Mutating a minibinder against BssR

The target is the biofilm regulator BssR from Shigella flexneri.

Target sequence: MFVDRQRIDLLNRLIDARVDLAAYVQLRKAKGYMSVSESNHLRDNFFKLNRELHDKSLRLNLHLDQEEWSALHHAEEALATAAVCLMSGHHDCPTVITVNADKLENCLMSLTLSIQSLQKHAMLEKA

Starting binder sequence: MLSKEEKEEIAQEVLEEKVKKLRSKEEKREAIKEMASILAKKSNVSEEDIDNMENFAISMVDSGEWDEDLLLGFFYIILVQIFRN

This is the structural model for those sequences.
């Protein structure tokens, strides 16, 4: 019961992070730049989520099987790489940042695959 | 014979204790520069990206916008790049 709630909470937070990253990538590709404020907000969320994923997967003893463990680690890597991208953009002026959209899109794909793996596993456990 | 994951956990614990002892902006700036140097030696992150990360982190410390938790988050991202890449 407690472990199942922790898994669902982590999955929902990963889904929210994917939605935010996808929206960011879509706007970045459409506009060619983003505000520093938008990028900083997303980056800070990824910092916090990445630490919480690591702490919860280890400290809360979620009893993850190998496939779940691998998916969470790949999600951590994707979020960390996205955070690096969000910090590494080019500034034409102090309020605007241009980030590498291709790198972020790769991170989005990796995060999506990790979420799909976790969703598939959760569906099998309910069955 | 520590696993890669066990070495990462130890590094995280050491880092967390060190960050708690950083009091001044100068101490935080020096820690950021040290971690960027380690990242340059032990990861595949480009020199340009590392320079941008370093300058960004220093500006956030100098402005006072980062609390202890966000500084830890930044250092943890570096550890992930070192141990996972």
């Amino acid at each position: 019961m407690f472990v199942d709630r922790q898994r669902i909470d982590l999955l929902n937070r990963l889904i929210d992070a994917r939605v935010d990253l996808a929206a960011y990538v879509q706007l970045r590709k459409a506009k060619g730049y983003m505000s520093v404020s938008e990028s900083n907000h997303l980056r800070d969320n990824f910092f916090k989520l990445n630490r919480e994923l690591h702490d919860k997967s280890l400290r809360l003893n979620l009893h993850l099987d190998q496939e779940e463990w691998s998916a969470l680690h790949h999600a951590e890597e994707a979020l960390a790489t996205a955070a690096v991208c969000l910090m590494s953009g080019h500034h034409d002026c102090p309020t605007v940042i241009t980030v590498n959209a291709d790198k972020l899109e790769n991170c989005l794909m990796s995060l999506t695959l990790s979420i799909q793996s976790l969703q598939k596993h959760a569906m099998l456990e309910k069955a | 014979m520590l696993s890669k994951e066990e070495k990462e956990e130890i590094a995280q614990e050491v880092l967390e204790e060190k960050v708690k002892k950083l009091r001044s902006k100068e101490e935080k700036r020096e820690a950021i520069k040290e971690m960027a140097s380690i990242l340059a030696k032990k990861s595949n992150v480009s020199e340009e990206d590392i320079d941008n990360m370093e300058n960004f982190a220093i500006s956030m410390v100098d402005s006072g916008e980062w609390d202890e938790d966000l500084l830890l988050g930044f250092f943890y991202i570096i550890l992930v790049q070192i141990f996972r890449n």

All structures and binding effects described here come from computation rather than measurement.

1. For E47K+Q81L, the model expects binding to rise. Binder position 47, in helix 3, makes no lasting contact with the target in either form. In helix 4, binder Q81 rests against target V84, and the leucine that replaces it only grazes that residue. A nonpolar side chain may suit the neighborhood of a valine better than an amide does, but the contacts offer no clear explanation, and neither mutation is tested alone. Both enter the baseline.

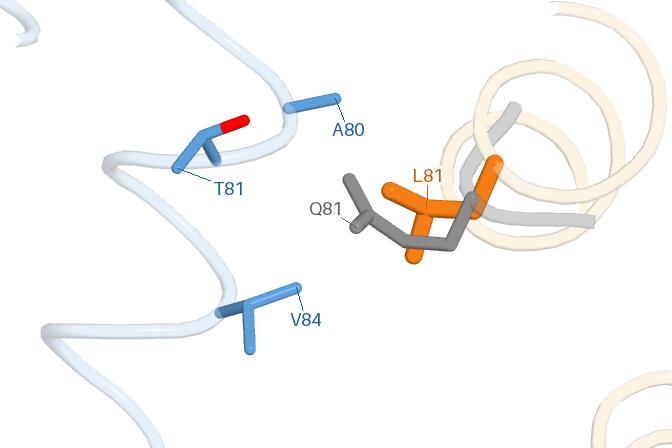
Q81L beside target A80, T81 and V84, with the old side chain in gray, the new one in orange and target residues in blue. Dashes in these pictures mark polar contacts in a single prediction; the text counts only contacts that most of the models share.

2. Against the target, the E8N form is predicted to perform on a par with the baseline. Binder E8, in helix 1, lies against target H54 and hydrogen-bonds to it, whereas the shorter asparagine scarcely reaches it. A new salt bridge between binder E16 and target R59 may compensate, or the original bond may be worth little. The baseline keeps E8.

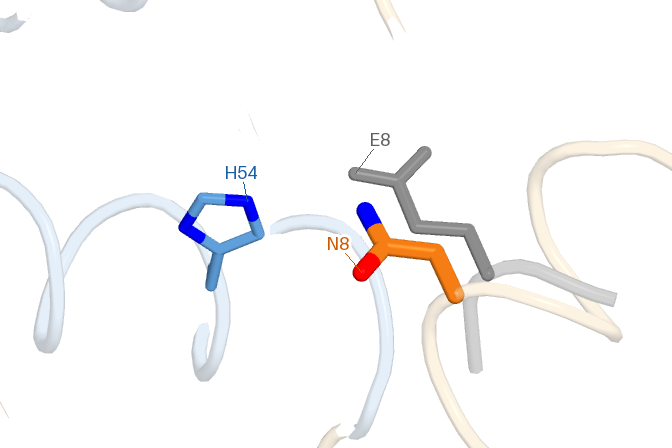
E8N beside target H54.

3. The Q12R mutant is modelled as about as good a binder as the baseline. In helix 1, binder Q12 hydrogen-bonds to target D55. Arginine instead lies along target H54, hydrogen-bonds to it and forms a salt bridge with target E76. Meanwhile, binder E8 and L72 lose their packing against target H54 and R51, respectively, so the gains and losses may cancel. The mutation is not kept.

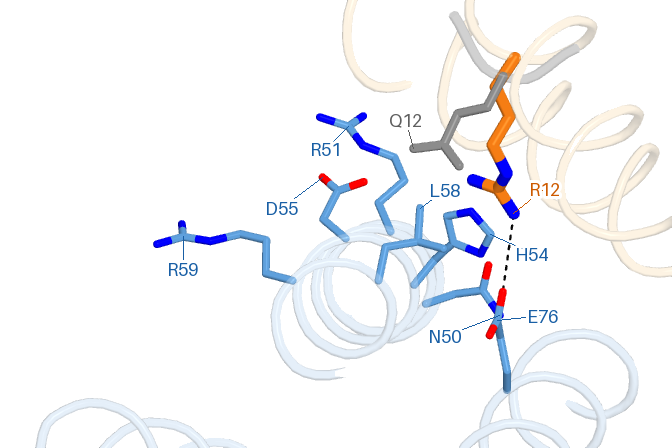
Q12R among target N50, R51, H54, D55, L58, R59 and E76.

4. Mutant N52S gives approximate parity in predicted affinity. At this helix 3 position, asparagine and serine both sit against target S88, which suggests that either small polar side chain can serve. The baseline retains N52.

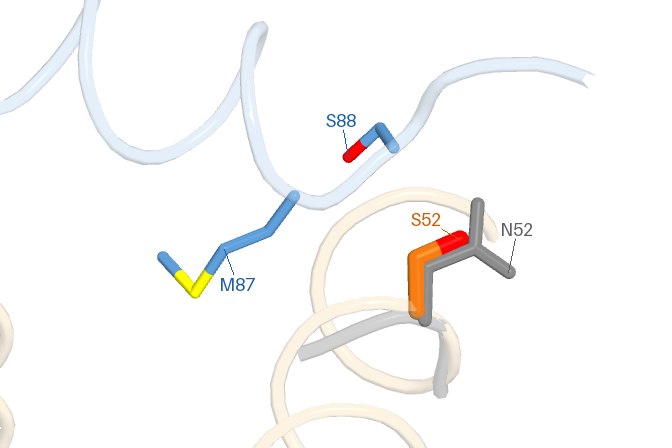
N52S near target M87 and S88.

5. The model suggests that E8D+M53A+I77V leaves affinity for the target higher than before. Binder D8 loses the hydrogen bond that glutamate makes to target H54. In helix 3, A53 keeps methionine's contact with target M87 but gives up target V84. In helix 4, V77 stays against target F47 and A80 while trading target N50 for A83. Binder D49 and N52 also gain hydrogen bonds to target S88. Smaller side chains may let the helices settle more snugly, although no single mutation can be credited. All three are carried forward.

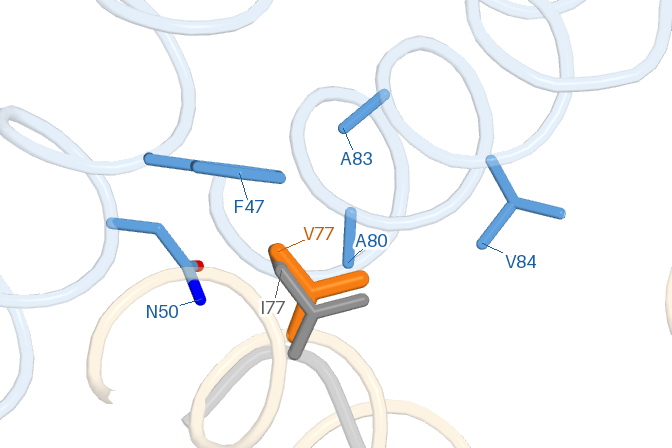
I77V among target F47, N50, A80, A83 and V84.

6. For Q12E+L70W, the model expects binding to fall sharply. In the baseline, binder Q12 rests on target H54, and L70 in helix 4 meets target D44. The mutant cannot be placed reliably on the target, so its contacts are unknown. Glutamate might be repelled by nearby target D55, or tryptophan might be too large for the leucine's space. Both mutations are discarded.

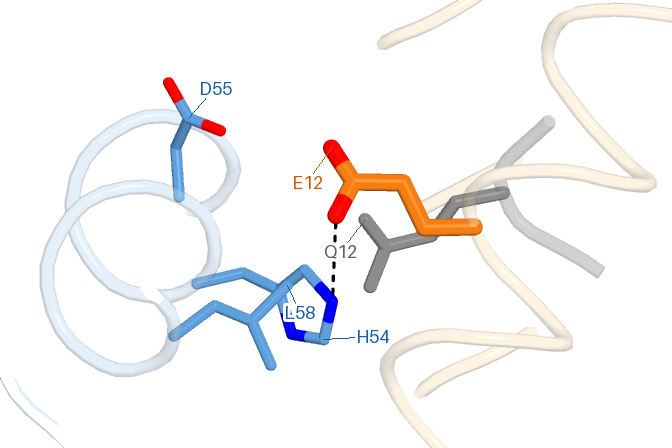
Q12E near target H54, D55 and L58.

7. The G73F form performs far worse than the baseline in predicted binding. Binder G73, in helix 4, lies just within reach of target F47 and R51, and with phenylalanine there the model finds no dependable arrangement of the complex. The likely reason is steric: glycine allows a close approach that an aromatic ring would block. A residue with little contact can thus matter for the room it leaves. G73 stays.

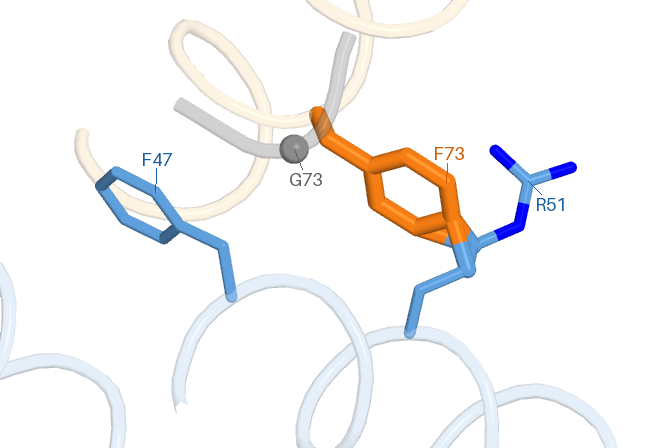
G73F beside target F47 and R51.

8. The F56L mutant is computed to be a better binder than the baseline. Binder F56, in helix 3, touches target V36, N40, M87 and H91, while leucine keeps only M87. Elsewhere, binder Q12 regains its hydrogen bond to target D55. The reduced contact at position 56 does not itself explain the improvement, though the ring may be crowded where a smaller side chain fits easily. L56 joins the baseline.

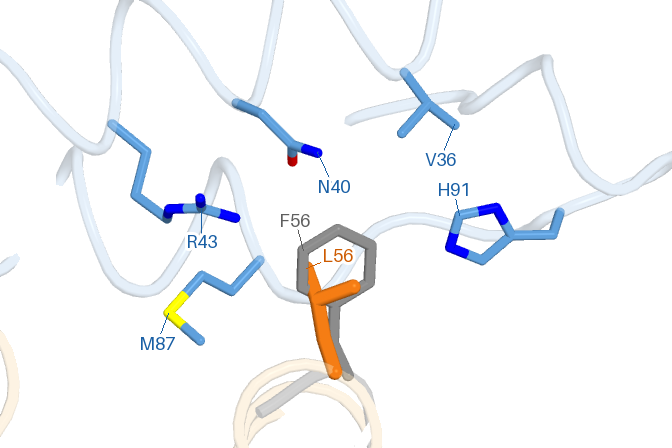
F56L among target V36, N40, R43, M87 and H91.

9. Mutant L56N+I78L yields roughly unchanged predicted affinity. Binder N56 preserves leucine's contact with target M87 and adds a hydrogen bond to its backbone. In helix 4, binder I78 has no stable partner, and L78 only brushes target V84. The new hydrogen bond may just repay the cost of taking an amide out of water. Neither mutation is retained.

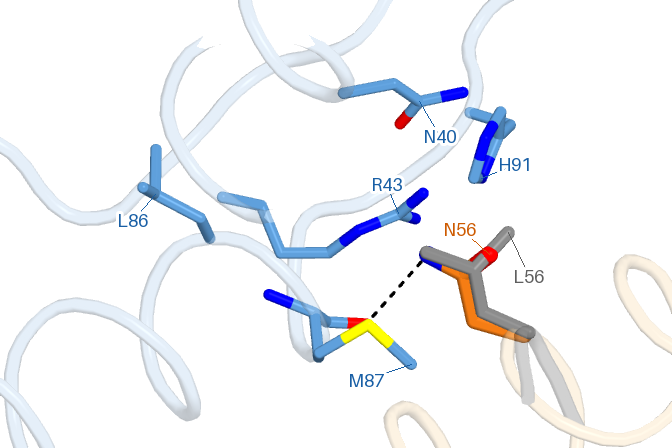
L56N among target N40, R43, L86, M87 and H91.

10. The model suggests that K4D+I50A+L56N leaves affinity about where it was. In helix 1, binder D4 loses lysine's contact with target H73, while position 50 in helix 3 has no regular target contact in either form. Binder N56 now hydrogen-bonds to target H91 and to the backbone of target M87 and G89. However, the salt bridge from binder D49 to target K103 disappears, which may help offset these gains. The baseline is unchanged.

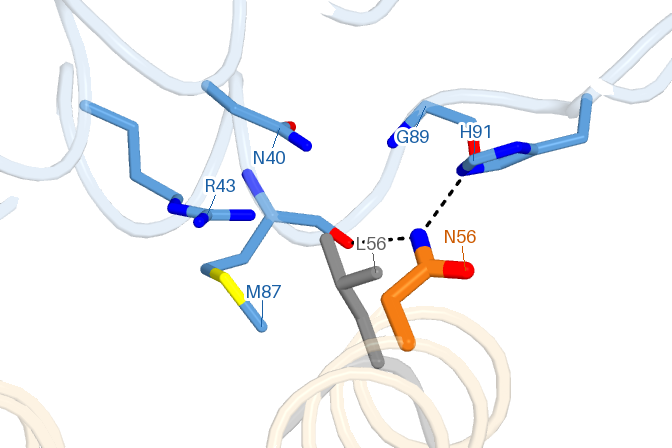
L56N among target N40, R43, M87, G89 and H91.

11. For N52D+R84N, the model expects binding to hold. Binder D52 remains against target S88, with its hydrogen bond shifting from the backbone of S88 to that of target G89. In helix 4, binder R84 lies across target H73 and E77 and pairs with the charge of target E76, whereas N84 keeps only the E77 contact. That salt bridge appears dispensable, unless the other mutation masks its loss. The pair is set aside.

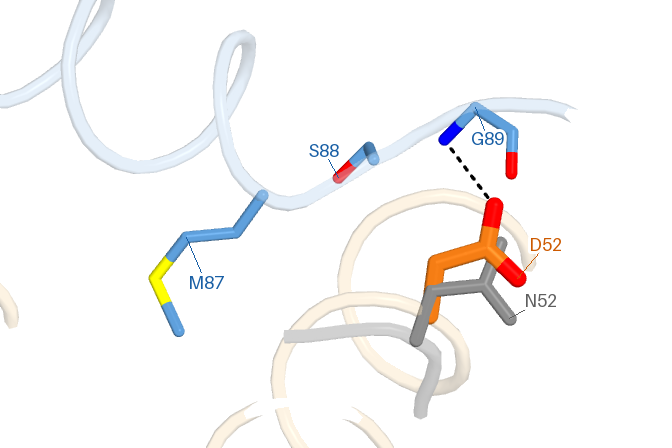
N52D near target M87, S88 and G89.

12. Against the target, the E5I+D69Y form is predicted to perform worse than the baseline. In helix 1, binder I5 keeps glutamate's contact with target W69 and adds target N61. In helix 4, binder D69 forms a salt bridge with target R51, which tyrosine replaces with packing against target K48 and R51. Removing an acid beside these basic residues is a plausible cost. Yet mutant 11 loses the same bridge without a net penalty, so tyrosine's bulk or the change at position 5 may also matter. Neither mutation is kept.

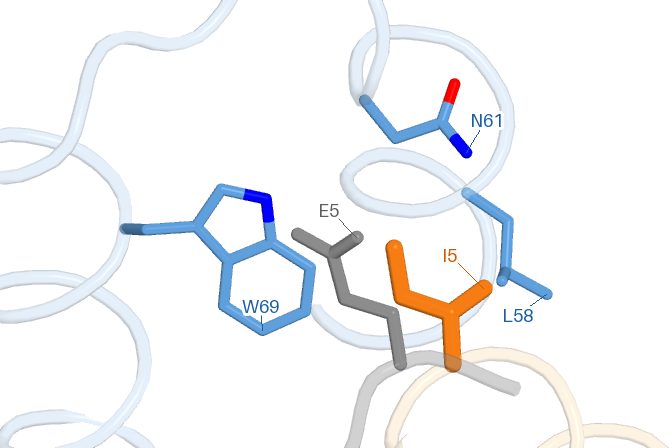
E5I near target L58, N61 and W69.

13. The L56M+L72Y mutant is modelled as a far worse binder than the baseline. Binder L56 ordinarily meets target M87, and L72 in helix 4 lies along target R51, but the mutant yields no trustworthy complex. Since position 56 accommodates phenylalanine, leucine and asparagine, suspicion falls more on a bulky tyrosine next to binder G73, although that mutation is not tested alone. Both leucines remain.

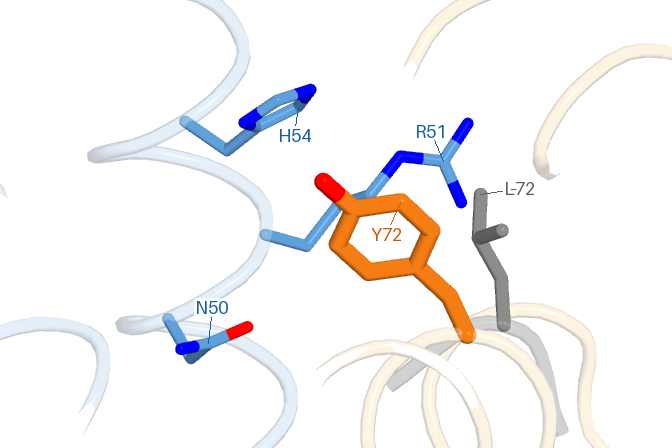
L72Y near target N50, R51 and H54, with the old binder laid onto the new pose.

14. Mutant M1S+Q12Y brings a gain in predicted affinity. The binder's first residue, in a terminal loop, has no persistent target contact before or after. Binder Y12 gives up glutamine's hydrogen bond to target D55 and rests against target H54. Arginine also reaches H54 in mutant 3, without benefit, so any advantage may lie in setting a rigid aromatic ring against the histidine. A contribution from M1S cannot be excluded, and both mutations pass into the baseline.

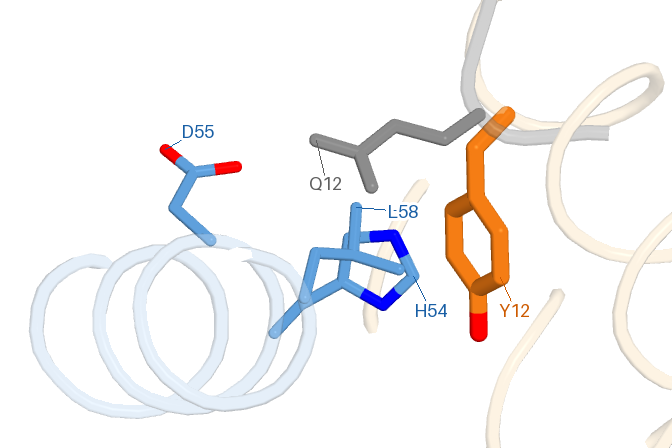
Q12Y near target H54, D55 and L58.

15. The model suggests that L56N alone leaves affinity essentially as before. Binder N56 again touches target M87 and hydrogen-bonds to its backbone. In agreement with mutants 9 and 10, a polar residue that finds a partner seems able to substitute for a nonpolar one of similar size here. The baseline keeps L56.

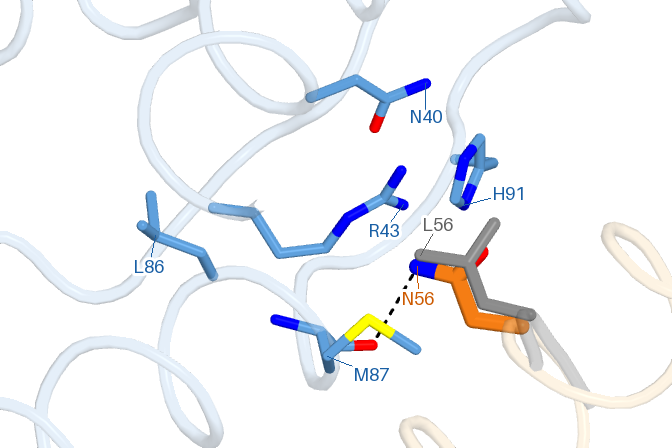
L56N with target N40, R43, L86, M87 and H91.

16. For D49T, the model expects binding to fall steeply. Binder D49, in helix 3, sits against target S88, hydrogen-bonds to it through its own backbone and forms a salt bridge with target K103. Threonine preserves the S88 contacts but cannot supply the charge, and the bridge from binder R84 to target E76 also breaks. Lost charge pairing is the likeliest cause, though an incomplete one, since these bridges vanish separately in mutants 10 and 11 with little net effect. D49 stays.

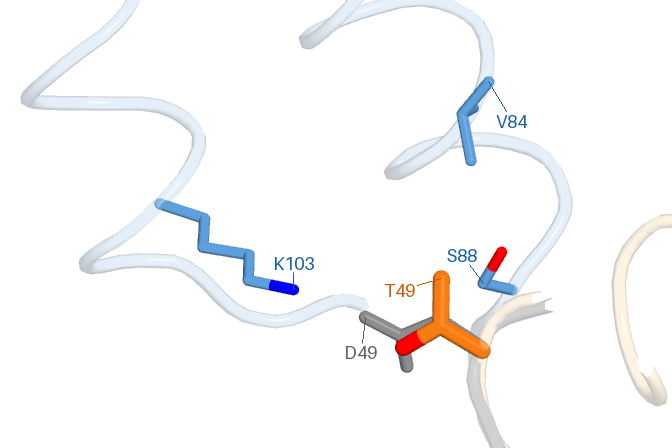
D49T near target V84, S88 and K103.

17. The M60Q form performs slightly better than the baseline in predicted binding. Binder M60, in helix 3, only skims target N40 and R43, whereas glutamine hydrogen-bonds to R43. Its amide oxygen is a good acceptor for arginine, which probably suits this polar patch better than methionine does. The mutation is adopted.

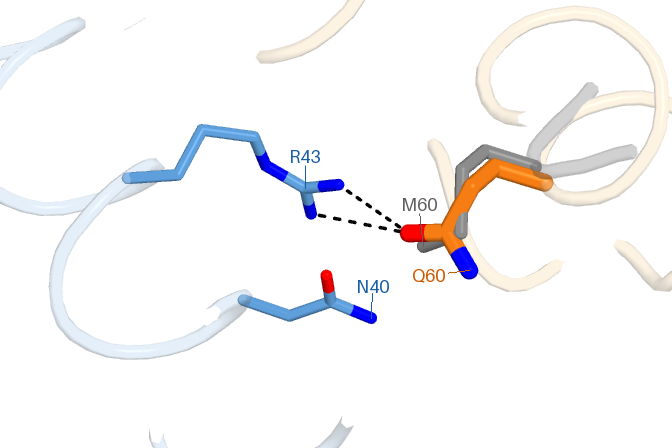
M60Q beside target N40 and R43.

The best design overall is mutant 17, which carries M1S+E8D+Q12Y+E47K+M53A+F56L+M60Q+I77V+Q81L. It is predicted to bind far better than the starting design, and its interface is modelled with confidence.

Final binder sequence: SLSKEEKDEIAYEVLEEKVKKLRSKEEKREAIKEMASILAKKSNVSKEDIDNAENLAISQVDSGEWDEDLLLGFFYVILVLIFRN

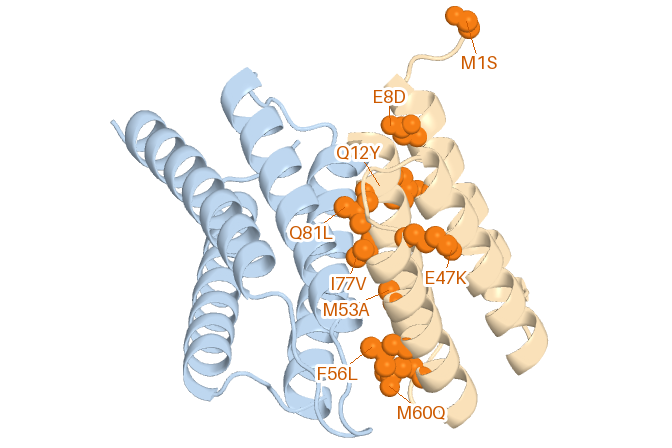
The whole final complex, with the target in pale blue, the binder in pale orange and side chains that differ from the start as orange spheres.

The predictions favor a binder that covers the nonpolar surface formed by target F47, A80, A83, V84 and M87 without crowding it. Binder W66 and F74 supply aromatic contacts to target F47 and M87, while A53, L56, V77, V80 and L81 provide aliphatic packing. Binder position 56 does best with a medium-sized side chain, either leucine or a hydrogen-bonding asparagine.

Around this core, the predictions favor matched polar partners: an aspartate at binder position 49 facing target K103, a small polar residue at 52 beside target S88, a hydrogen-bond acceptor at 60 for target R43, and probably an acid at 69 for target R51. Binder tyrosines at 12 and 76 rest against target H54.

The clearest changes to avoid, each tested alone, are a bulky ring at binder position 73 and loss of the aspartate at 49. Large aromatics at binder positions 69, 70 and 72, and an acid at 12, are also suspect, although that evidence comes from paired mutations. Extra contacts alone do not reliably improve predicted binding to BssR, and side chains that match the available room and local charge appear to matter more.